Scientist: The surface this nanobody covers is mostly helical, with small and branched hydrophobic side chains lying among acidic ones. It belongs to a tetratricopeptide repeat protein from Actinomycetes.

The target sequence is: MTDFTPFEDLLRGHAGLLEDTAHDRWVRAQALFADRAYREAAVLLAELLEESGDVRHELTDVRLLLARSLFHSAQLDGTIAVATELLEHDPNEPYAHLLLGRALQRKGRRDEAQPHLRLAELLGGYRT

The starting binder is: EVQLVESGGGLVQPGGSLRLSCAASGFTFSKGALSWVRQAPGKGLEWIGRINVYGLTSYNPSLKSLVTISRDNSKNTLYLQMNSLRAEDTATYYCARAIKLPGKREDILDIWGQGTTVTVSS

Modelled complex:
Amino acid sequence: MTDFTPFEDLLRGHAGLLEDTAHDRWVRAQALFADRAYREAAVLLAELLEESGDVRHELTDVRLLLARSLFHSAQLDGTIAVATELLEHDPNEPYAHLLLGRALQRKGRRDEAQPHLRLAELLGGYRT
Amino acid sequence: EVQLVESGGGLVQPGGSLRLSCAASGFTFSKGALSWVRQAPGKGLEWIGRINVYGLTSYNPSLKSLVTISRDNSKNTLYLQMNSLRAEDTATYYCARAIKLPGKREDILDIWGQGTTVTVSS
Repeated sequence: MTDFTPFEDLLRGHAGLLEDTAHDRWVRAQALFADRAYREAAVLLAELLEESGDVRHELTDVRLLLARSLFHSAQLDGTIAVATELLEHDPNEPYAHLLLGRALQRKGRRDEAQPHLRLAELLGGYRT
Repeated sequence: EVQLVESGGGLVQPGGSLRLSCAASGFTFSKGALSWVRQAPGKGLEWIGRINVYGLTSYNPSLKSLVTISRDNSKNTLYLQMNSLRAEDTATYYCARAIKLPGKREDILDIWGQGTTVTVSS
């Protein structure tokens, strides 16, 4: 017989995940993305960014996967936010331009989307 | 200078719905993760949920079906939608800014509103 209430059991399991390394959580986020659990991937990736700050270039891959996760879960305002963050660090990142352009387009902001979609095509060869 | 002010509380009948607002001032609203917490009379604090800067939400599993958290950065406002209210939902409801310290996973609620009271009663 367990000593725990159901809520305490949930918290203990969650606390175990919270004790994982950042690398372990990055690997888990990639697995969640591969399983099409996009919202869950996005939550974990955003937490990694909140904890780490913007101190190293490897956070670019975290932001890219976060942008993809938000886009595929129809979190369009979040997609715009993280794609904008990516472009602040690298104004010529073609995939960030693609996601920003597509998210703006889906929100009906076509005039704002077109320069980004054009840059995604020119810089990255993406079909827009 | 930095303030969170809750509103929208009041008396509601069981089964009813209520939307609480939290107006933020004195800091950049779009940069903060935000949380809702409640305290029933004579009870401890109960976390309701959070919403991060990207609009992603997480909820207390026991409340997940009853509540929805949203934010409108253009109005510097956080919302809590509550449905199918019961007497046990009677509480003072607080909004709070959630931050993380470097290398820490748990939220710290560093700025709190004064709360708004919801009473669910016939």

How should I read the comparisons?

Colleague: Every structure and every effect on binding here is computed, not measured. Each round is compared with the baseline, the best design up to that point.

Scientist: What does Glu106Ala, in the binder's CDR3, do?

Colleague: It ranks about level, so the baseline stays. The glutamate only grazes target Leu18, whereas alanine rests against target Glu8 and Leu11, and binder Ile108 picks up target Pro6. These extra contacts bring no predicted advantage.

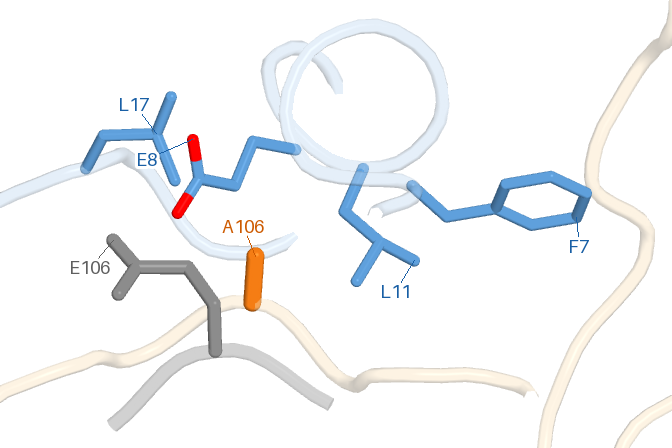
Glu106Ala near target Phe7, Glu8, Leu11 and Leu17, with the old binder laid onto the new pose, the old side chain gray, the new one orange and target residues blue. Each close-up shows one of several predicted models, with close polar atoms joined by dashes; the description keeps to bonds found in a majority of the models.

Scientist: And Gly55Val, in CDR2?

Colleague: It comes out ahead in the prediction and becomes the baseline. Glycine barely reaches target Gln75, while valine lies against target Asp77, so a small side chain may fill unused space. The pose also shifts: binder Lys31 gains a salt bridge to target Glu88, binder Arg105 moves away from the like-charged target Arg25, and binder Tyr54 leaves target Ala81. The benefit may therefore be partly indirect.

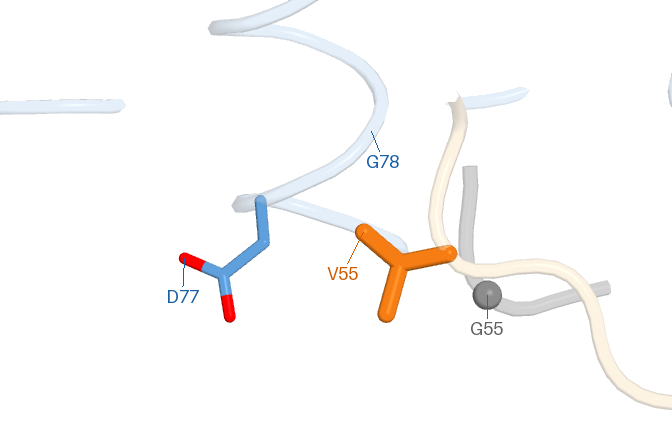
Gly55Val beside target Asp77 and Gly78.

Scientist: What about its neighbour, with Tyr54Phe?

Colleague: That is a predicted loss, and tyrosine stays. Its ring sits among target Ala46, Leu49, Leu66 and Val82, and it both touches and hydrogen-bonds to target Glu85. Phenylalanine keeps the hydrophobic contacts but loses Glu85, and binder Lys31 loses its salt bridge. Since only a hydroxyl is removed, that group probably helps hold the ring against the acidic edge of this patch.

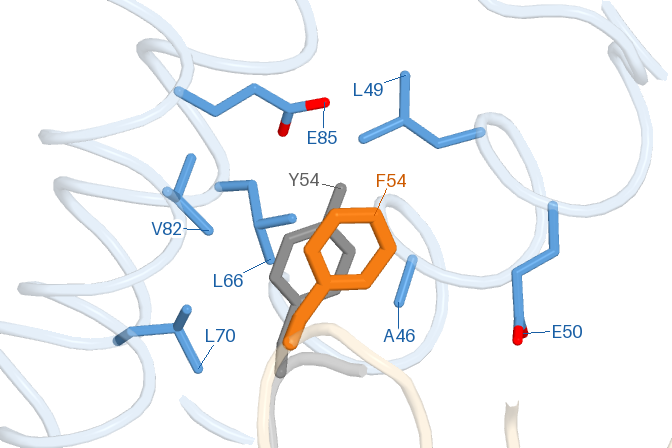
Tyr54Phe among target Ala46, Leu49, Leu66, Val82 and Glu85.

Scientist: How does Tyr54Val compare?

Colleague: It ranks far worse than the baseline and is dropped. No reliable pose emerges, so there are no new contacts to describe. Valine is presumably too short to cover tyrosine's hydrophobic patch, and its side chain cannot hydrogen-bond to target Glu85.

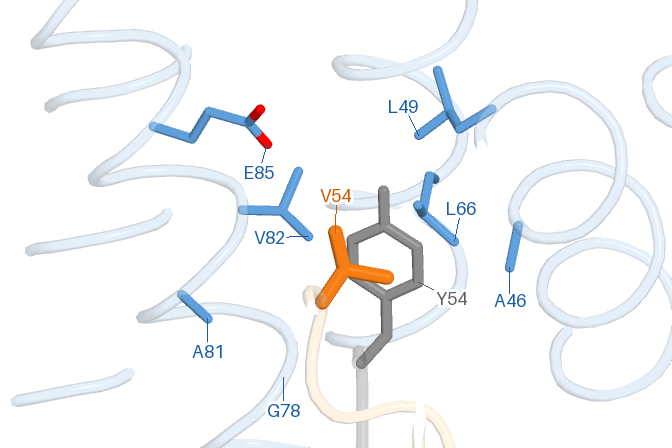
Tyr54Val with target Ala46, Leu49, Leu66, Val82 and Glu85.

Scientist: What happens with Leu56Ile, also in CDR2?

Colleague: The modelled interface improves, and Ile56 joins Val55 in the baseline. Both isomers contact target Ala42 and Leu70, while the pose shifts and binder Lys100 loses touch with target Glu51. Branching nearer the backbone might suit this hydrophobic spot, but the contacts themselves do not explain the gain.

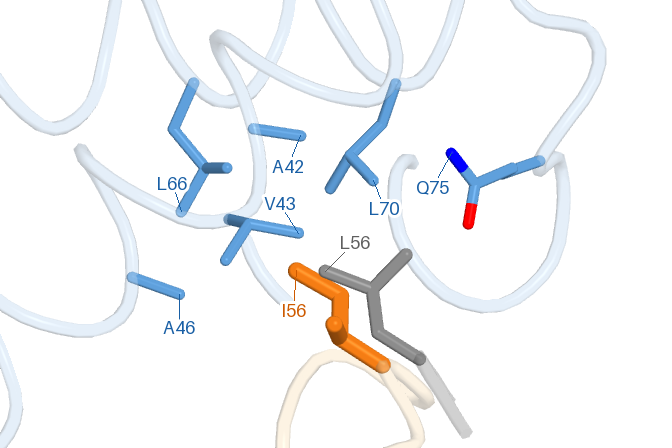
Leu56Ile near target Ala42, Val43 and Leu70.

Scientist: Suppose one round combines Lys31Phe in CDR1, Tyr54Arg in CDR2 and Arg105Lys in CDR3?

Colleague: The combination comes out behind in the prediction and is set aside. The binder adopts a different pose, with Arg54 away from the hydrophobic patch. It now touches target Leu18 and pairs with target Glu51, close to the positive target Arg25. Binder Phe31 and Lys105 make no lasting contact, giving up the salt bridges their predecessors make to target Glu88 and Glu51. A charge probably suits tyrosine's site poorly, though any of the mutations could contribute.

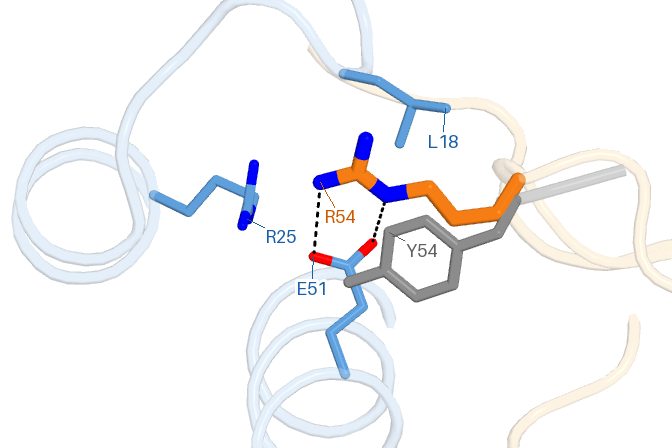
Tyr54Arg near target Leu18, Arg25 and Glu51, with the old binder laid onto the new pose.

Scientist: What about Gly32Asn in CDR1, with Val53Lys and Ser58Lys in CDR2?

Colleague: Together they are expected to enhance affinity, and all three enter the baseline. Binder Val53 only brushes target Ala81, but in the shifted pose Lys53 forms salt bridges with target Asp54 and Glu85. Binder positions 32 and 58 have no steady contact before or after. Matching the acidic surface is a plausible reason, but this round cannot credit any single mutation.

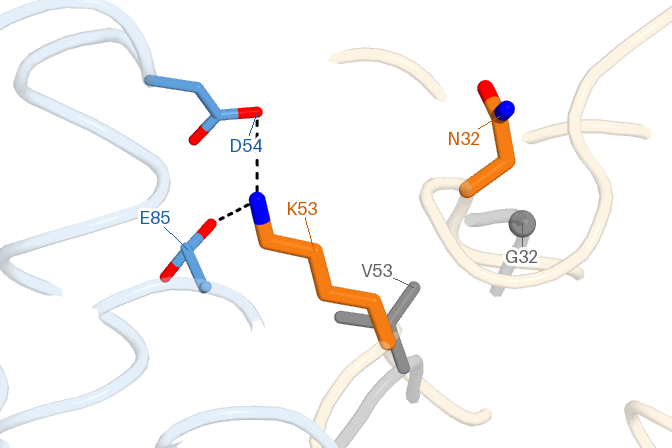
Val53Lys and Gly32Asn with target Asp54 and Glu85.

Scientist: How do Lys31Gly, Tyr54Asp and, in CDR3, Leu109Ile fare together?

Colleague: They give a large predicted loss and are not kept. The binder cannot be placed with confidence. Glycine cannot preserve the salt bridge to target Glu88, and aspartate would put a negative charge by hydrophobic residues and target Glu85. Those seem likelier causes than the change to binder Leu109, which has no stable contact in the baseline.

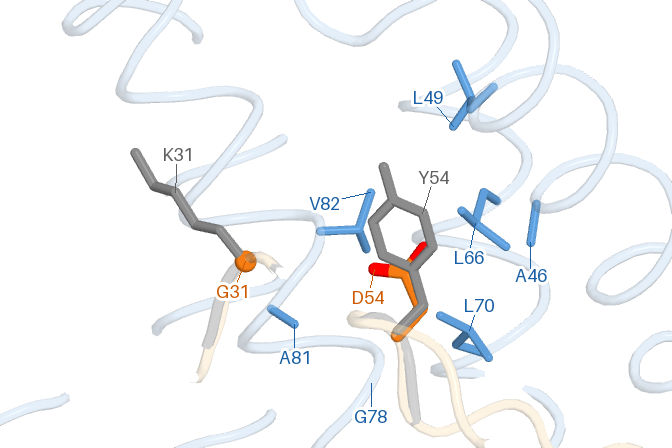
Tyr54Asp and Lys31Gly, with the variant laid onto the earlier design's pose, near target Ala46, Leu49, Leu66 and Val82.

Scientist: And Tyr54Met alone?

Colleague: The modelled interface deteriorates sharply, so tyrosine remains. Methionine still reaches target Ala46, Leu49, Leu66 and Val82, but no longer Glu85. The pose shifts, and binder Lys53 parts from target Asp54. Hydrophobic contact alone appears insufficient here, perhaps because a flexible chain offers neither the ring's shape nor its hydroxyl.

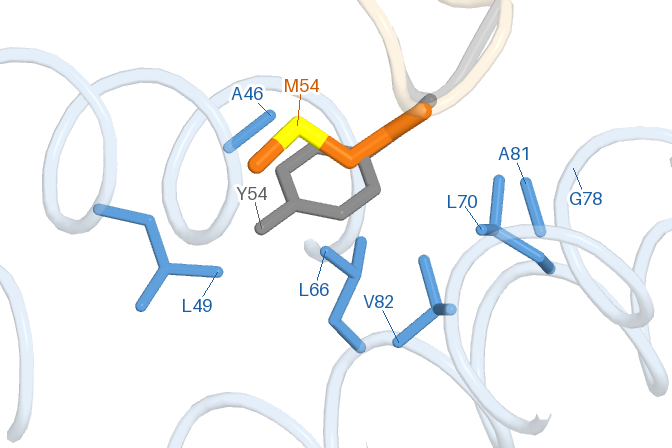
Tyr54Met among target Ala46, Leu49, Leu66 and Val82.

Scientist: What comes of Lys31His and Val55Thr, plus Lys104Trp in CDR3?

Colleague: This variant falls far behind in the prediction, leaving the baseline unchanged. Binder His31 keeps only a faint touch on target Glu88 in place of the salt bridge, and Thr55 retains target Asp77 but loses valine's contact with target Gly78. Where binder Lys104 skims target Glu51, tryptophan also skims target residues 14 to 17. The pose shifts, binder framework Leu45 meets target Phe7, and binder Lys53 loses target Asp54. Weaker charge pairing may contribute, but the causes are entangled.

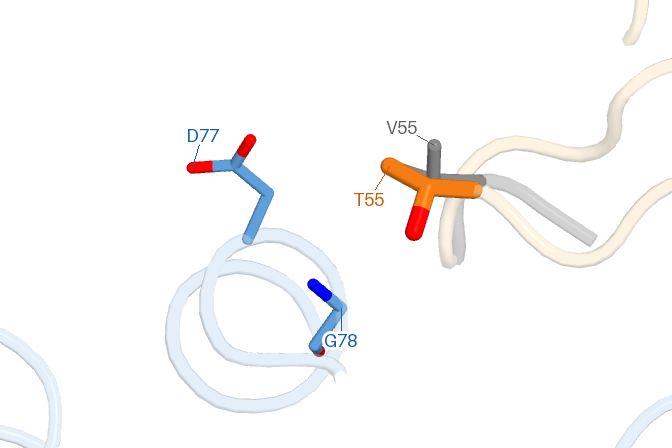
Val55Thr beside target Asp77 and Gly78.

Scientist: What about Asn52Arg and Ile56Met in CDR2, with Leu109Thr?

Colleague: They are expected to reduce affinity greatly and are discarded. In the baseline, binder Asn52 lies against target Glu50, Ile56 covers target Ala42, Val43 and Leu70, and binder Leu109 has no steady partner. The variant has no trustworthy pose. Longer side chains may disturb the fit of CDR2, although no mutation is isolated.

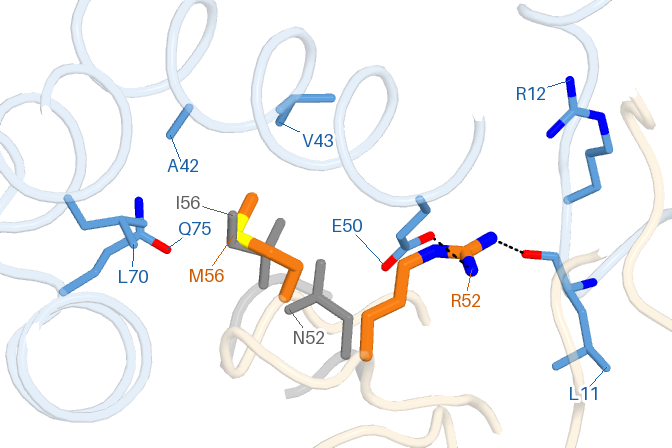
Ile56Met and Asn52Arg with target Ala42, Val43, Glu50 and Leu70.

Scientist: How does Tyr54Phe do alongside Lys104Arg and Arg105Lys?

Colleague: The set ranks worse, and the baseline holds. Binder Phe54 touches target Glu85 without the hydrogen bond and loses target Ala46. Neither new CDR3 residue holds a contact, so the light touch at position 104 goes, along with Arg105's salt bridge to target Glu51, hydrogen bond to the target Asp20 backbone and packing against target Arg25. As the pose shifts, binder Lys100 leaves target Glu50, and binder Gly103 loses its backbone hydrogen bond to target Glu51. Tyr54Phe is unfavorable by itself, so the CDR3 share is uncertain.

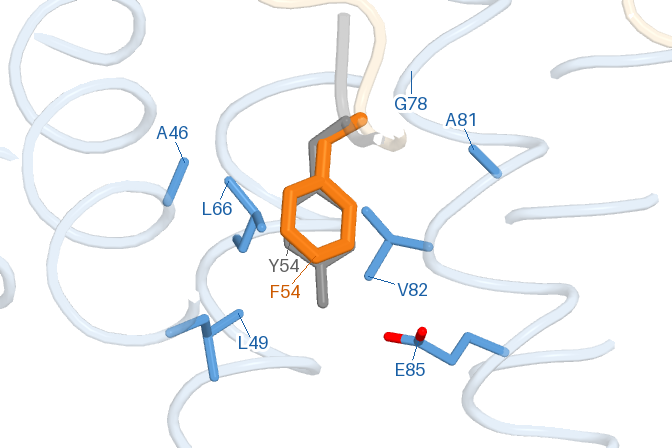
Tyr54Phe with target Ala46, Leu49, Leu66, Val82 and Glu85.

Scientist: And Tyr54Trp, with Leu34Met in CDR1 and Lys100Arg in CDR3?

Colleague: The prediction is essentially a tie, so the baseline stays. Tryptophan keeps tyrosine's contacts, including the hydrogen bond to target Glu85, and adds target Glu50 and Ala81. Binder Arg100 meets target Glu50 as lysine does, and binder position 34 has no steady contact either way. An aromatic ring bearing a hydrogen-bond donor seems to suit the site, though the accompanying mutations could mask a difference.

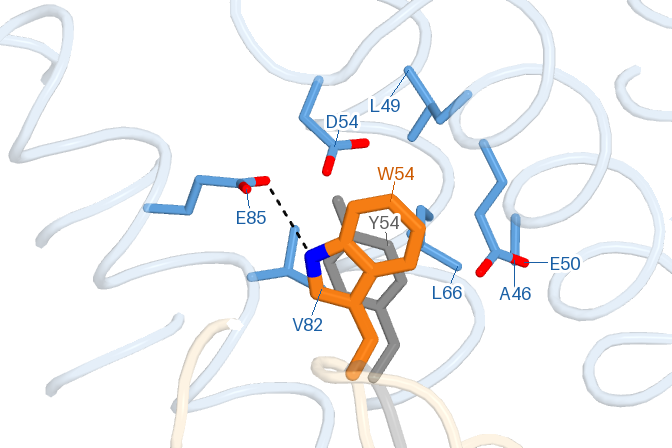
Tyr54Trp among target Ala46, Leu49, Glu50, Leu66, Val82 and Glu85.

Scientist: What does Ile111Val do, in CDR3?

Colleague: It ranks about the same and is not adopted. Neither side chain has a lasting contact with the target. The pose shifts and binder Lys53 loses its salt bridge to target Asp54, which suggests that this pairing is dispensable.

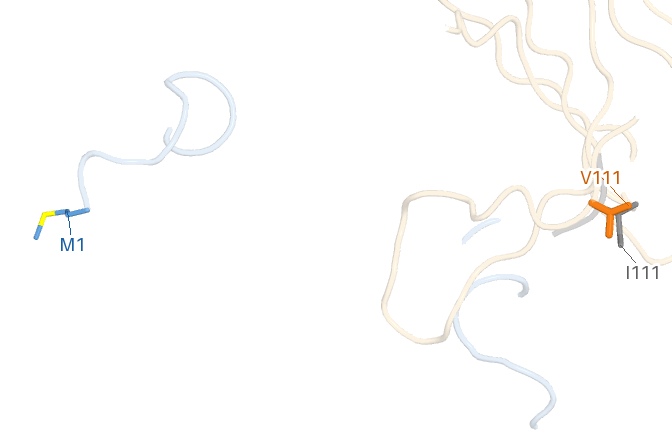
Ile111Val with target Met1.

Scientist: What about Lys53Leu?

Colleague: There is no clear predicted gain or loss, and lysine is retained. Leucine trades the salt bridges to target Asp54 and Glu85 for packing against target Glu50, to which binder Asn52 now hydrogen-bonds. Either the new contacts compensate or the bridges add little, so the earlier gain cannot simply be assigned to this charge.

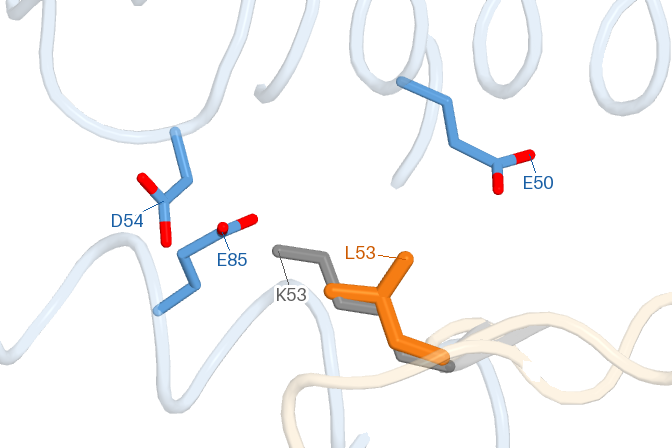
Lys53Leu near target Glu50, Asp54 and Glu85.

Scientist: And Glu106Ser?

Colleague: The modelled interface is about as good as before, and the baseline stands. Binder Glu106 has no steady contact here, while serine just grazes target Asp3 and Phe4. The bridge from binder Lys53 to target Asp54 again disappears without evident cost.

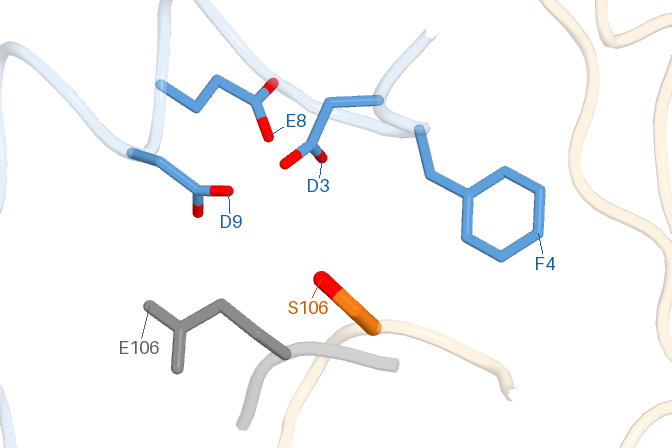
Glu106Ser near target Asp3, Phe4, Glu8 and Asp9.

Scientist: Which design ranks best overall?

Colleague: The one carrying Gly32Asn, Val53Lys, Gly55Val, Leu56Ile and Ser58Lys. It ranks far better than the start, and its interface is predicted with confidence.

Its sequence is: EVQLVESGGGLVQPGGSLRLSCAASGFTFSKNALSWVRQAPGKGLEWIGRINKYVITKYNPSLKSLVTISRDNSKNTLYLQMNSLRAEDTATYYCARAIKLPGKREDILDIWGQGTTVTVSS

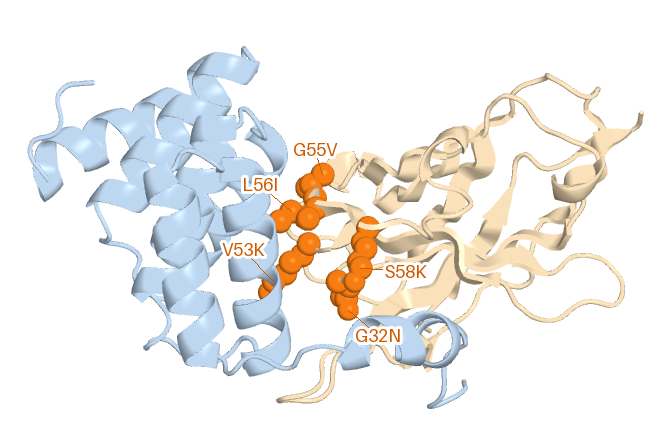
The whole final complex, with the target pale blue, the binder pale orange and the side chains that differ from the start as orange spheres.

Scientist: So what does this target want from a binder?

Colleague: The predictions favor an interface centred on CDR2. Binder position 54 needs an aromatic ring against target Ala46, Leu49, Leu66 and Val82, with a hydrogen-bond donor for target Glu85. Tyrosine provides both, and tryptophan appears to as well. Beside it, branched hydrophobic residues are favored: valine at 55 against target Asp77 and Gly78, and isoleucine at 56 against target Ala42, Val43 and Leu70.

Around that core, the best design pairs binder Lys31, Arg50 and Arg105 with target Glu88, Glu50 and Glu51 respectively, although none of these positions is varied alone. Binder position 53 accepts lysine or leucine, and positions 106 and 111 tolerate the smaller residues tried.

The clearest thing to avoid is a side chain at binder position 54 that lacks the ring or the donor. The predictions also disfavor the combinations that replace binder Lys31 or Arg105, or that lengthen positions 52 and 56 together.